User: The target is a DUF4242 domain-containing protein from Gammaproteobacteria: MPMYVIEREVPGAHELTAEQLQEASRQSNAVRNELGSADLQWMHSYISEDKIYCVYIAKDTDIIQEHSRCLDIPISRVCRVGSVTNPTTGGA

The starting binder is a nanobody: EVQLVESGGGVVQPGRSLRLSCAASGFRSSLNSMHWVRQAPGKGLEWIGNINLLGGIDYNPSLKSLVTISRDDSTNTLYLQMNSLRAEDTAIYYCARSRPLSISRRSLDRGFDSWGKGTLVTVSS

Predicted structure:
């Protein structure tokens, strides 16, 4: 299944409390379970100053958009990942 | 018990501004997606906008220039600021809580699990 990085505009995201992030994560897990967690796998998210970057492995972008709609947390950009590199890619 | 109580409605002249309040109890509004919805006489429900649990705000595009949604976490209160009111803005205004559309219902596109009783706004000379 393809990997995606999605962006969400969340002004003040770096000020979100642990309680808010825990509840958002709990709701995300509940929606993924109902849509089919084998078809939408959440790897992790990065919470920056005004933006959240979510990394998914998903069957398509339609299930990603459906997940976002169910949560009421809009997506500003969906990027399909072509390649993943790290230090070991360059050494061997 | 979950309760939502709207206030601030009344009779207002065209061109004026009005701020509605929604007092929440039995849950934390800051951990939920909260919405404003209105129903004009003889019309269906019209979605105004929401503030989600991450603080993101979205508006009905046709109303975006006229309204502002905010939330005060310390008083557990949701607000709707309305500007440049016209006769067509006459409606009952409700606040509502949504859970993810997939929860407790058999439909992933169902929305609101709690509603206020509404507050009437009448825009009239």
């Amino acid at each position: 299944m393809p990997m995606y990085v999605i962006e969400r505009e969340v002004p003040g995201a770096h000020e979100l409390t642990a309680e808010q992030l825990q509840e958002a994560s709990r709701q995300s897990n509940a929606v993924r379970n109902e849509l089919g967690s084998a078809d939408l796998q959440w790897m992790h998210s990065y919470i920056s100053e005004d933006k959240i970057y979510c990394v998914y492995i998903a069957k398509d972008t339609d299930i990603i958009q459906e997940h976002s709609r169910c949560l009421d947390i809009p997506i500003s950009r969906v990027c399909r990942v072509g390649s993943v590199t790290n230090p070991t890619t360059g050494g061997a | 018990e979950v309760q939502l109580v709207e206030s601030g409605g009344g009779v207002v002249q065209p061109g004026r501004s009005l701020r509605l309040s929604c007092a929440a109890s039995g849950f934390r509004s800051s951990l939920n997606s909260m919405h404003w919805v209105r129903q004009a006489p003889g019309k269906g429900l019209e979605w105004i906008g929401n503030i989600n649990l991450l603080g993101g705000i979205d508006y009905n595009p046709s109303l975006k220039s006229l309204v502002t949604i905010s939330r005060d976490d310390s008083t557990n209160t949701l607000y709707l600021q309305m500007n440049s009111l016209r006769a067509e803005d006459t409606a009952i205004y409700y606040c509502a809580r949504s859970r993810p559309l997939s929860i407790s219902r058999r439909s992933l596109d169902r929305g609101f699990d709690s509603w206020g009783k509404g507050t009437l706004v009448t825009v009239s000379s």

Where does it sit?

Advisor: On target helices and loops around Asp72. Binder Ser33 and His35 in CDR1, Asn52 in CDR2 and Ser98 in CDR3 all hydrogen-bond to that residue, while binder Leu53 and Leu54 lie against target Ile73. Numbering is sequential along each chain, without an antibody scheme. All structures and outcomes here are computed predictions, not assay results.

User: Any binding penalty from mutating binder asparagine 50 to arginine, leucine 53 to tyrosine and proline 100 to phenylalanine?

Advisor: Yes, a large predicted penalty. Originally Leu53 touches target Glu23, Ala24 and Ile73, and Pro100 touches target Gln27 and Val31. The variant cannot be placed reliably, so crowding by three larger side chains is only a guess.

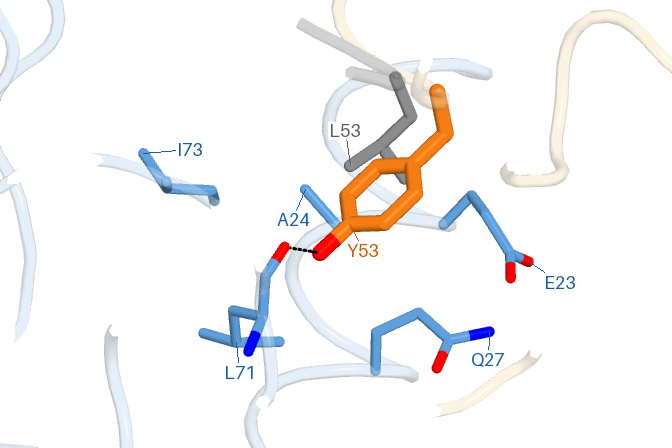
Leucine 53 to tyrosine, old side chain gray and new orange, with target Glu23, Ala24 and Ile73 in blue. Dashes in these pictures mark polar contacts in a single prediction; some don't hold up in repeat predictions, and the text doesn't count them.

User: What verdict would you give asparagine 52 to valine, serine 98 to tyrosine and proline 100 to valine?

Advisor: Unfavourable; predicted binding goes down. The binder shifts, and its positions 33, 52 and 98 lose their hydrogen bonds to target Asp72. Tyr98 bonds to the backbone of target Cys70 instead, apparently a poor exchange.

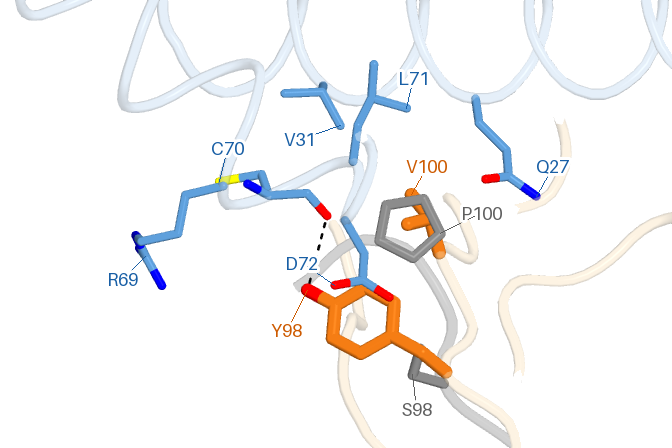
Proline 100 to valine and serine 98 to tyrosine, with target Gln27, Cys70 and Asp72.

User: Is binding worse with leucine 31 to glutamine, asparagine 50 to serine and leucine 101 to asparagine?

Advisor: Yes, it is predicted to be worse than the start. Gln31 gains a backbone hydrogen bond to target Gln27 but gives up leucine's packing against target Glu19 and Gln20. Binder His35 also releases target Asp72; either loss could matter.

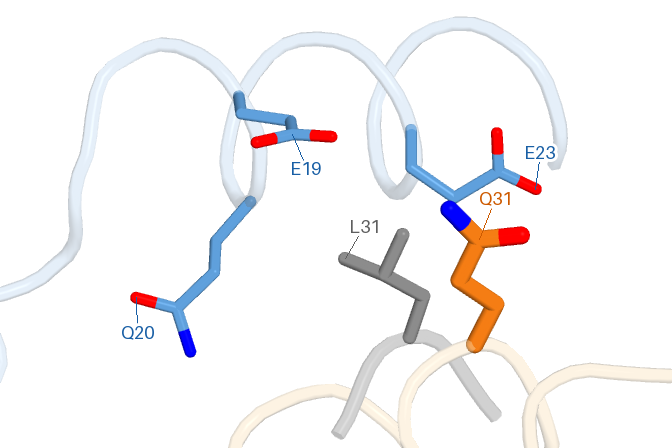
Leucine 31 to glutamine, with target Glu19, Gln20 and Glu23.

User: Before I order serine 33 to asparagine, asparagine 52 to phenylalanine and isoleucine 103 to arginine, do they hurt?

Advisor: Yes, modelled binding suffers. Phe52 rests against target Asp72 and Ile73, and Arg103 reaches target Leu35, but two hydrogen bonds to Asp72 disappear. Packing seems not to replace them.

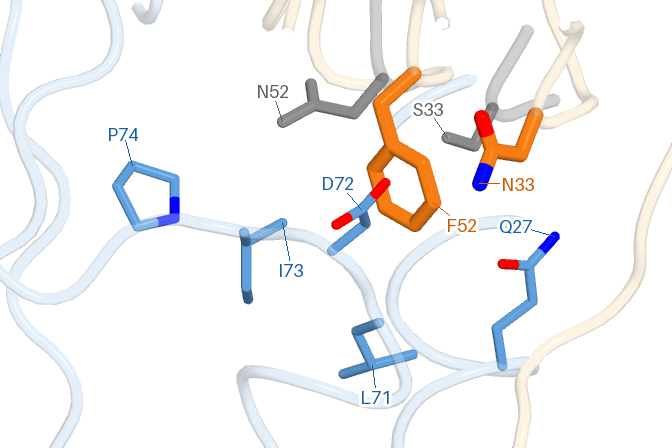
Asparagine 52 to phenylalanine and serine 33 to asparagine, with target Asp72 and Ile73.

User: Is binding preserved with glycine 56 to valine, aspartate 58 to glutamate and isoleucine 103 to glycine?

Advisor: Preserved and improved, by prediction, making this the current lead. Two idle CDR2 positions join the interface: Val56 meets target Val10 and Pro74, and the longer Glu58 also reaches Pro74. Covering that nonpolar patch probably helps. Position 103 has no lasting contact either way.

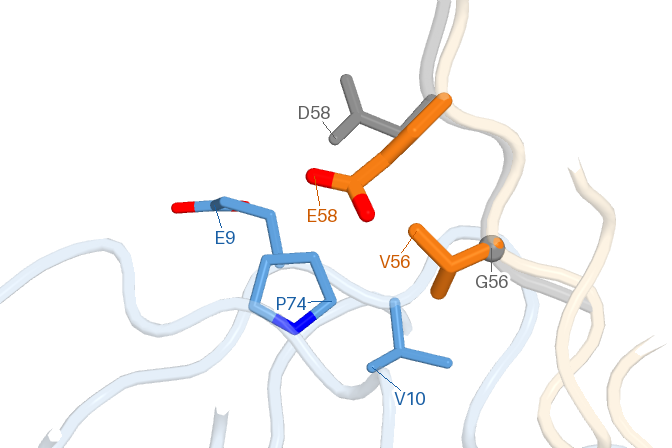
Glycine 56 to valine and aspartate 58 to glutamate, with target Val10 and Pro74.

User: Do leucine 54 to phenylalanine, serine 98 to arginine, arginine 99 to asparagine and serine 104 to lysine make a poorer binder than the current lead?

Advisor: No, a better predicted binder, and all four carry forward. Phe54 keeps leucine's contacts with target Val10, Leu16 and Ile73 and adds target Ala24 and Ile52, plausibly filling a hydrophobic pocket. Arg98 replaces a hydrogen bond to target Asp72 with a salt bridge. The other two make little or no contact, though this step isolates no mutation.

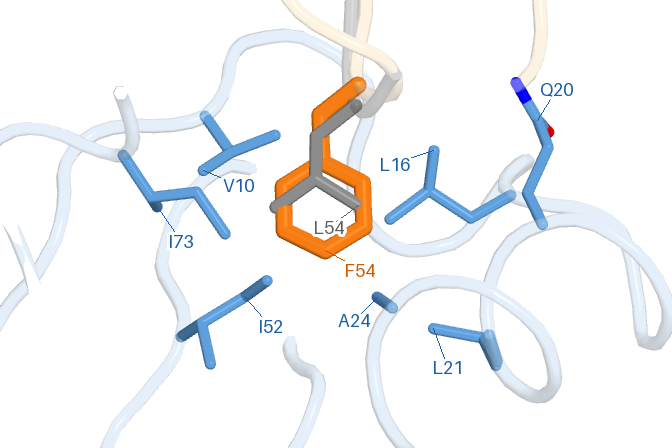
Leucine 54 to phenylalanine, with target Val10, Leu16, Ala24, Ile52 and Ile73.

User: Any penalty from arginine 28 to glycine, proline 100 to isoleucine and arginine 106 to tyrosine?

Advisor: Yes, a large computed penalty. Salt bridges from Arg28 to target Glu19 and from Arg106 to target Asp72 vanish. Ile100 still meets target Gln27, but binder Leu31 and Leu53 lose their hold on target Gln20, suggesting wider loosening.

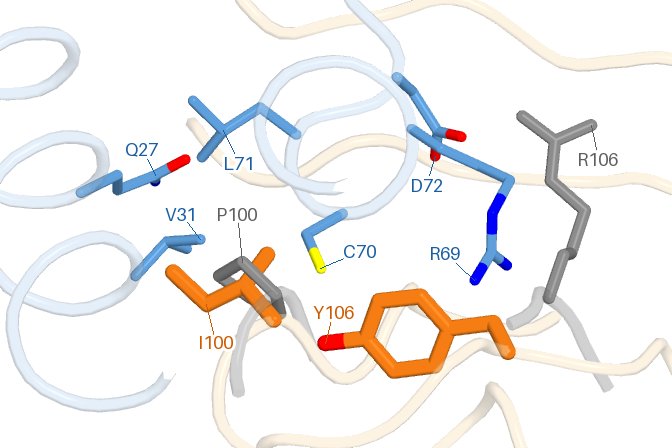
Proline 100 to isoleucine and arginine 106 to tyrosine, with target Gln27, Cys70 and Asp72.

User: Your verdict on arginine 28 to lysine, serine 33 to asparagine, proline 100 to lysine and leucine 101 to phenylalanine?

Advisor: Unfavourable; expected binding falls. Lys28 keeps the salt bridge, but Lys100 leaves target Gln27, and Phe101 loses leucine's fit against target Ala30 and Val31. Asn33 hydrogen-bonds to target Gln27 and Leu71 instead of Asp72, perhaps being too long for serine's role.

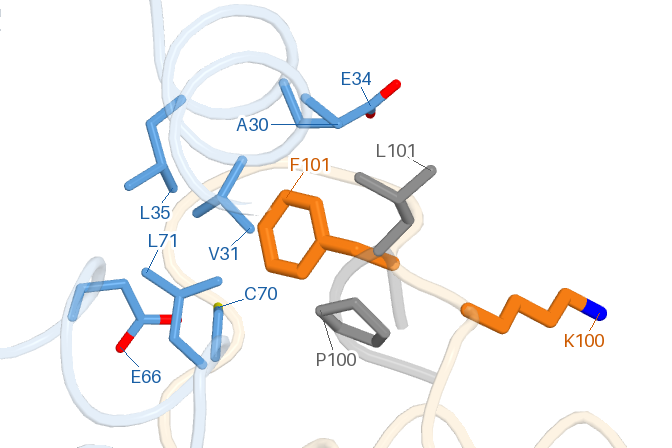
Leucine 101 to phenylalanine and proline 100 to lysine, with target Ala30 and Val31.

User: Is binding worse with arginine 28 to serine, asparagine 32 to histidine, arginine 106 to serine and aspartate 109 to arginine?

Advisor: No, it is predicted to be equivalent, so the current lead stays. His32 only grazes target Gln27, and Arg109 finds no partner. The salt bridges to target Glu19 and Asp72 go again, which suggests their loss alone does not explain the earlier large drop.

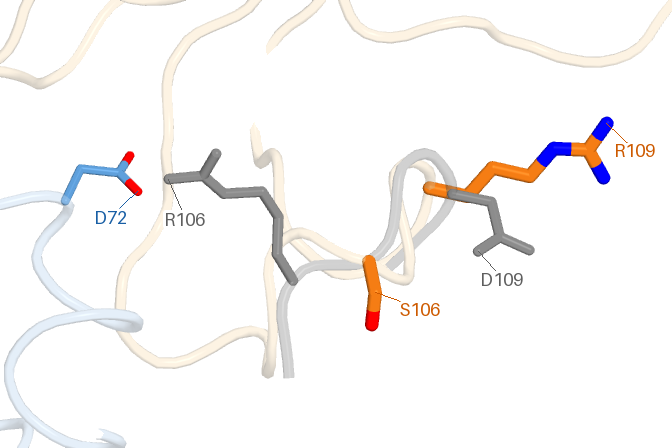
Arginine 106 to serine and aspartate 109 to arginine, with target Asp72.

User: Before I order arginine 28 to lysine, leucine 53 to phenylalanine and valine 56 to phenylalanine, do they hurt?

Advisor: Yes, predicted binding suffers badly. Lys28 still pairs with target Glu19, but Phe53 loses the backbone hydrogen bond to target Gln20, and Phe56 loses target Val10. Binder Glu58 also leaves target Pro74. The rings may be too bulky here.

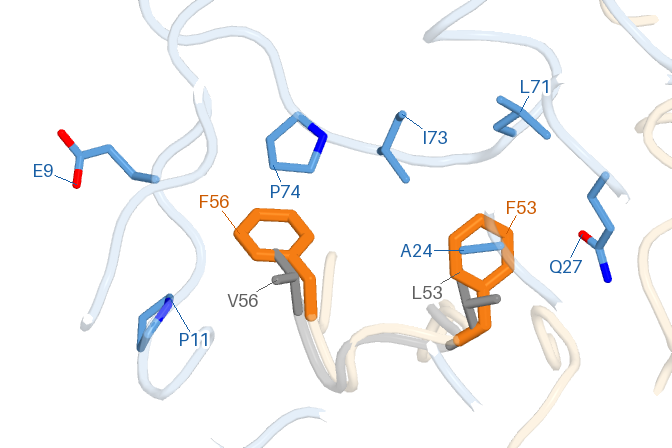
Leucine 53 and valine 56 to phenylalanine, with target Ala24, Ile73 and Pro74.

User: Is binding preserved with leucine 31 to isoleucine, arginine 98 to asparagine and leucine 101 to lysine?

Advisor: Yes, essentially preserved in the model; the current lead stands. Ile31 keeps leucine's packing, and Asn98 trades the salt bridge for hydrogen bonds to target Asp72 and Cys70. Lys101 moves from target Ala30 and Val31 to the like-charged target Arg26, without evident net cost.

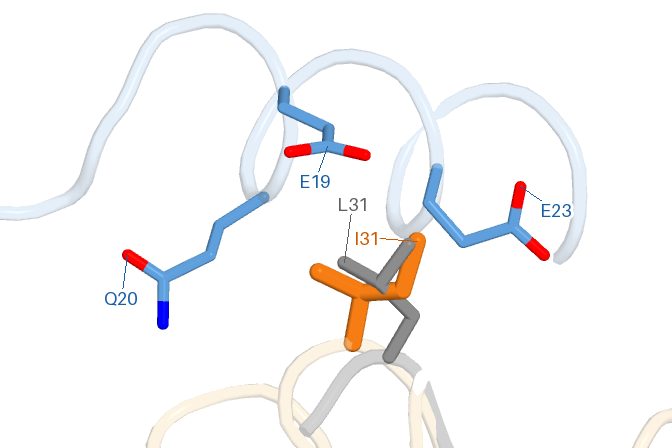
Leucine 31 to isoleucine, with target Glu19, Gln20 and Glu23.

User: Do phenylalanine 54 to lysine, proline 100 to tyrosine and lysine 104 to glutamate make a poorer binder?

Advisor: Yes, far poorer by prediction, with no dependable placement to inspect. Putting a charge into Phe54's hydrophobic pocket is a likely cost, and replacing Pro100 beside target Gln27 may add to it.

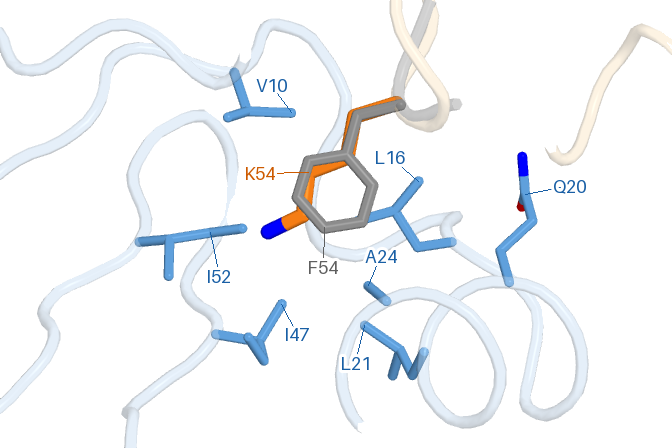
Phenylalanine 54 to lysine, overlaid on the earlier design's pose, with target Val10, Leu16 and Ile52.

User: Any penalty from arginine 28 to lysine, isoleucine 57 to threonine and glycine 111 to leucine?

Advisor: None; it's a predicted bonus, and this becomes the current lead. Lys28 retains the bridge to target Glu19, Thr57 makes no lasting contact, and Leu111 merely brushes target Arg69. The benefit may be indirect, since binder Arg98 and Gly103 gain hydrogen bonds to Arg69, although the two arginines' charges come close.

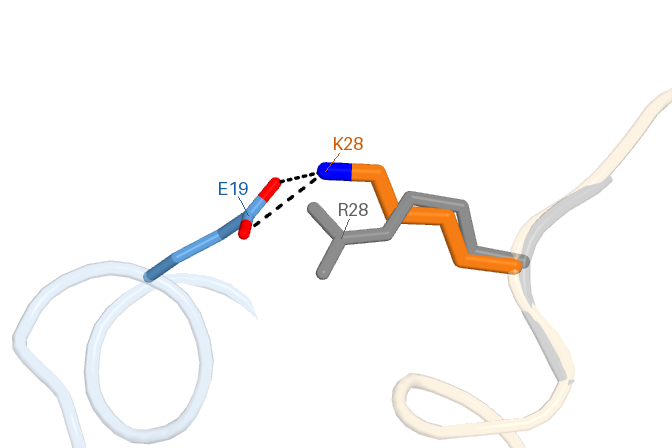
Arginine 28 to lysine, with target Glu19.

User: What is the verdict on histidine 35 to threonine, leucine 53 to isoleucine and arginine 98 to glutamine?

Advisor: Unfavourable; computed binding drops. Target Asp72 loses both His35's hydrogen bond and Arg98's salt bridge, and a new bond from binder Asn50 apparently cannot compensate. Ile53 also loses touch with target Ile73.

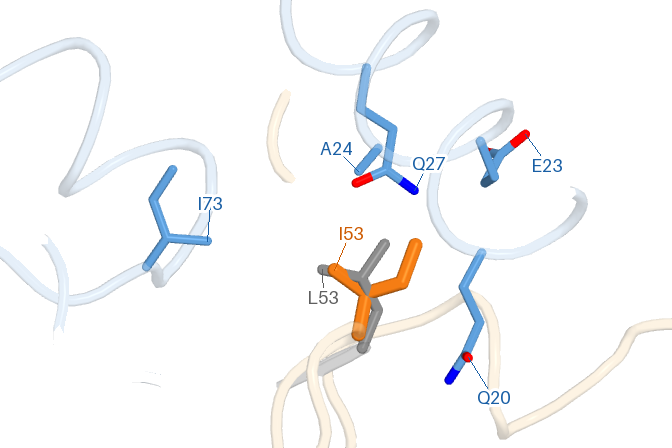
Leucine 53 to isoleucine, with target Gln20, Ala24 and Ile73.

User: Is binding worse with histidine 35 to lysine, glutamate 58 to leucine and glycine 103 to methionine?

Advisor: Yes, it is modelled as worse. Despite its positive charge, Lys35 does not hold target Asp72 as histidine does, suggesting that geometry matters. Leu58 loses target Pro74, while Met103 adds contact with target Cys70.

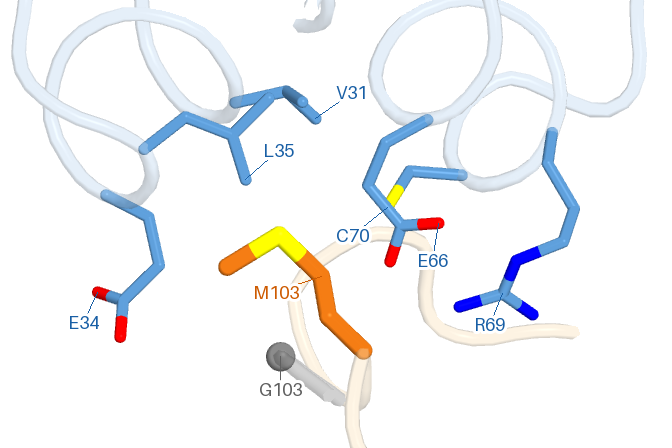
Glycine 103 to methionine, with target Arg69 and Cys70.

User: Before I order lysine 28 to serine, lysine 104 to arginine and arginine 106 to histidine, do they hurt?

Advisor: No, the step is predicted to be neutral, and is not kept. Lys28's bridge to target Glu19 goes, as does Arg106's, which in the current lead is to target Glu66. Arg104's new contacts with target Leu35 and Glu66 may compensate, or those bridges may be worth little.

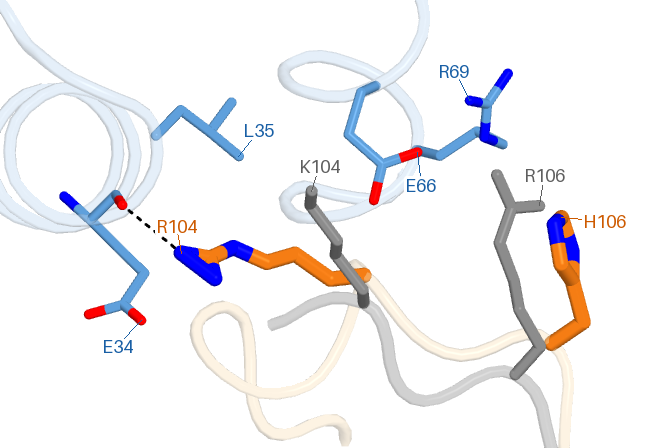
Lysine 104 to arginine and arginine 106 to histidine, with target Leu35, Glu66 and Arg69.

User: Is binding preserved with asparagine 52 to aspartate, phenylalanine 54 to tyrosine and arginine 106 to tyrosine?

Advisor: No, predicted binding is greatly reduced. Asp52 loses the hydrogen bond to target Asp72's backbone and brings a like charge nearby. Tyr54 keeps the pocket contacts but may bury a polar hydroxyl, and Tyr106 gives up the bridge to target Glu66. Their shares cannot be separated.

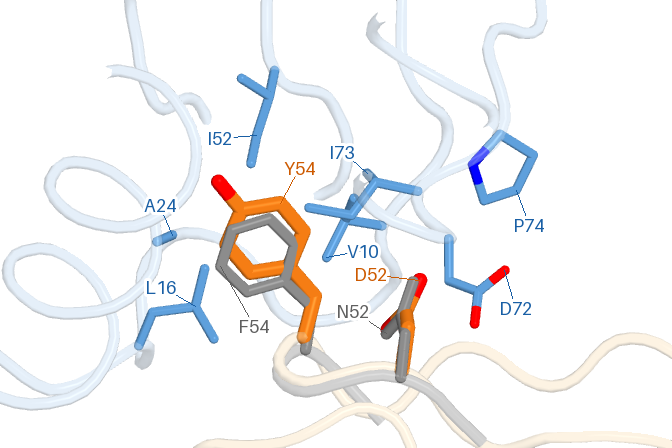
Phenylalanine 54 to tyrosine and asparagine 52 to aspartate, with target Leu16, Asp72 and Ile73.

User: Do lysine 28 to serine, asparagine 99 to aspartate, serine 102 to alanine and arginine 106 to histidine make a poorer binder?

Advisor: No, an equivalent one by prediction, leaving the current lead in place. Binder positions 99 and 102 stay off the interface, and the bridges to target Glu19 and Glu66 again look dispensable.

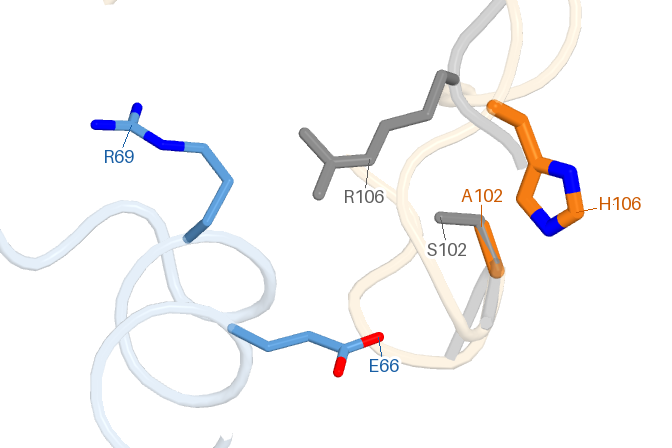
Arginine 106 to histidine and serine 102 to alanine, with target Glu66 and Arg69.

User: Which design is best overall?

Advisor: The one combining the fifth, sixth and thirteenth steps, predicted to bind far better than the start: EVQLVESGGGVVQPGRSLRLSCAASGFKSSLNSMHWVRQAPGKGLEWIGNINLFGVTEYNPSLKSLVTISRDDSTNTLYLQMNSLRAEDTAIYYCARRNPLSGKRRSLDRLFDSWGKGTLVTVSS

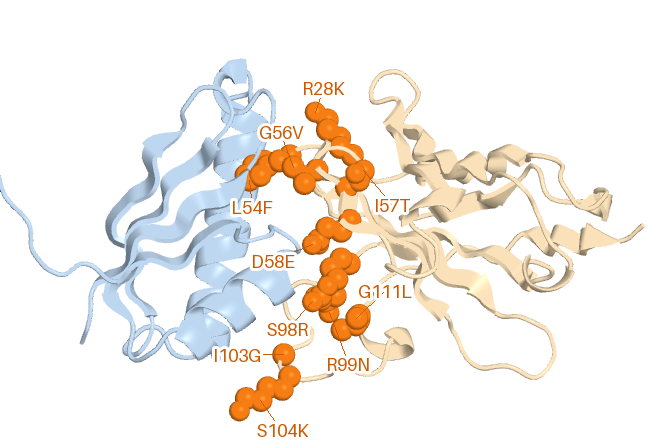
The whole final complex, target pale blue and binder pale orange, with side chains changed from the start as orange spheres.

User: What does this target want from a binder?

Advisor: The predictions favour polar partners around target Asp72: binder Ser33, His35 and Asn52, plus arginine or perhaps asparagine at 98. Beside them, they favour fitted hydrophobic groups: Leu53 against target Ala24 and Ile73, Phe54 in the pocket, and Val56 over target Val10 and Pro74, with Glu58 alongside. Leucine or isoleucine suits binder position 31, and proline suits 100, where every replacement comes in a weaker predicted binder. Salt bridges from binder positions 28 and 106 appear optional.

Because mutations come in groups, these preferences are inferences. On that basis, the predictions favour avoiding aromatic rings at binder positions 53, 56 and 106, charged or polar groups at 54, and changes that strip target Asp72 of its hydrogen bonds.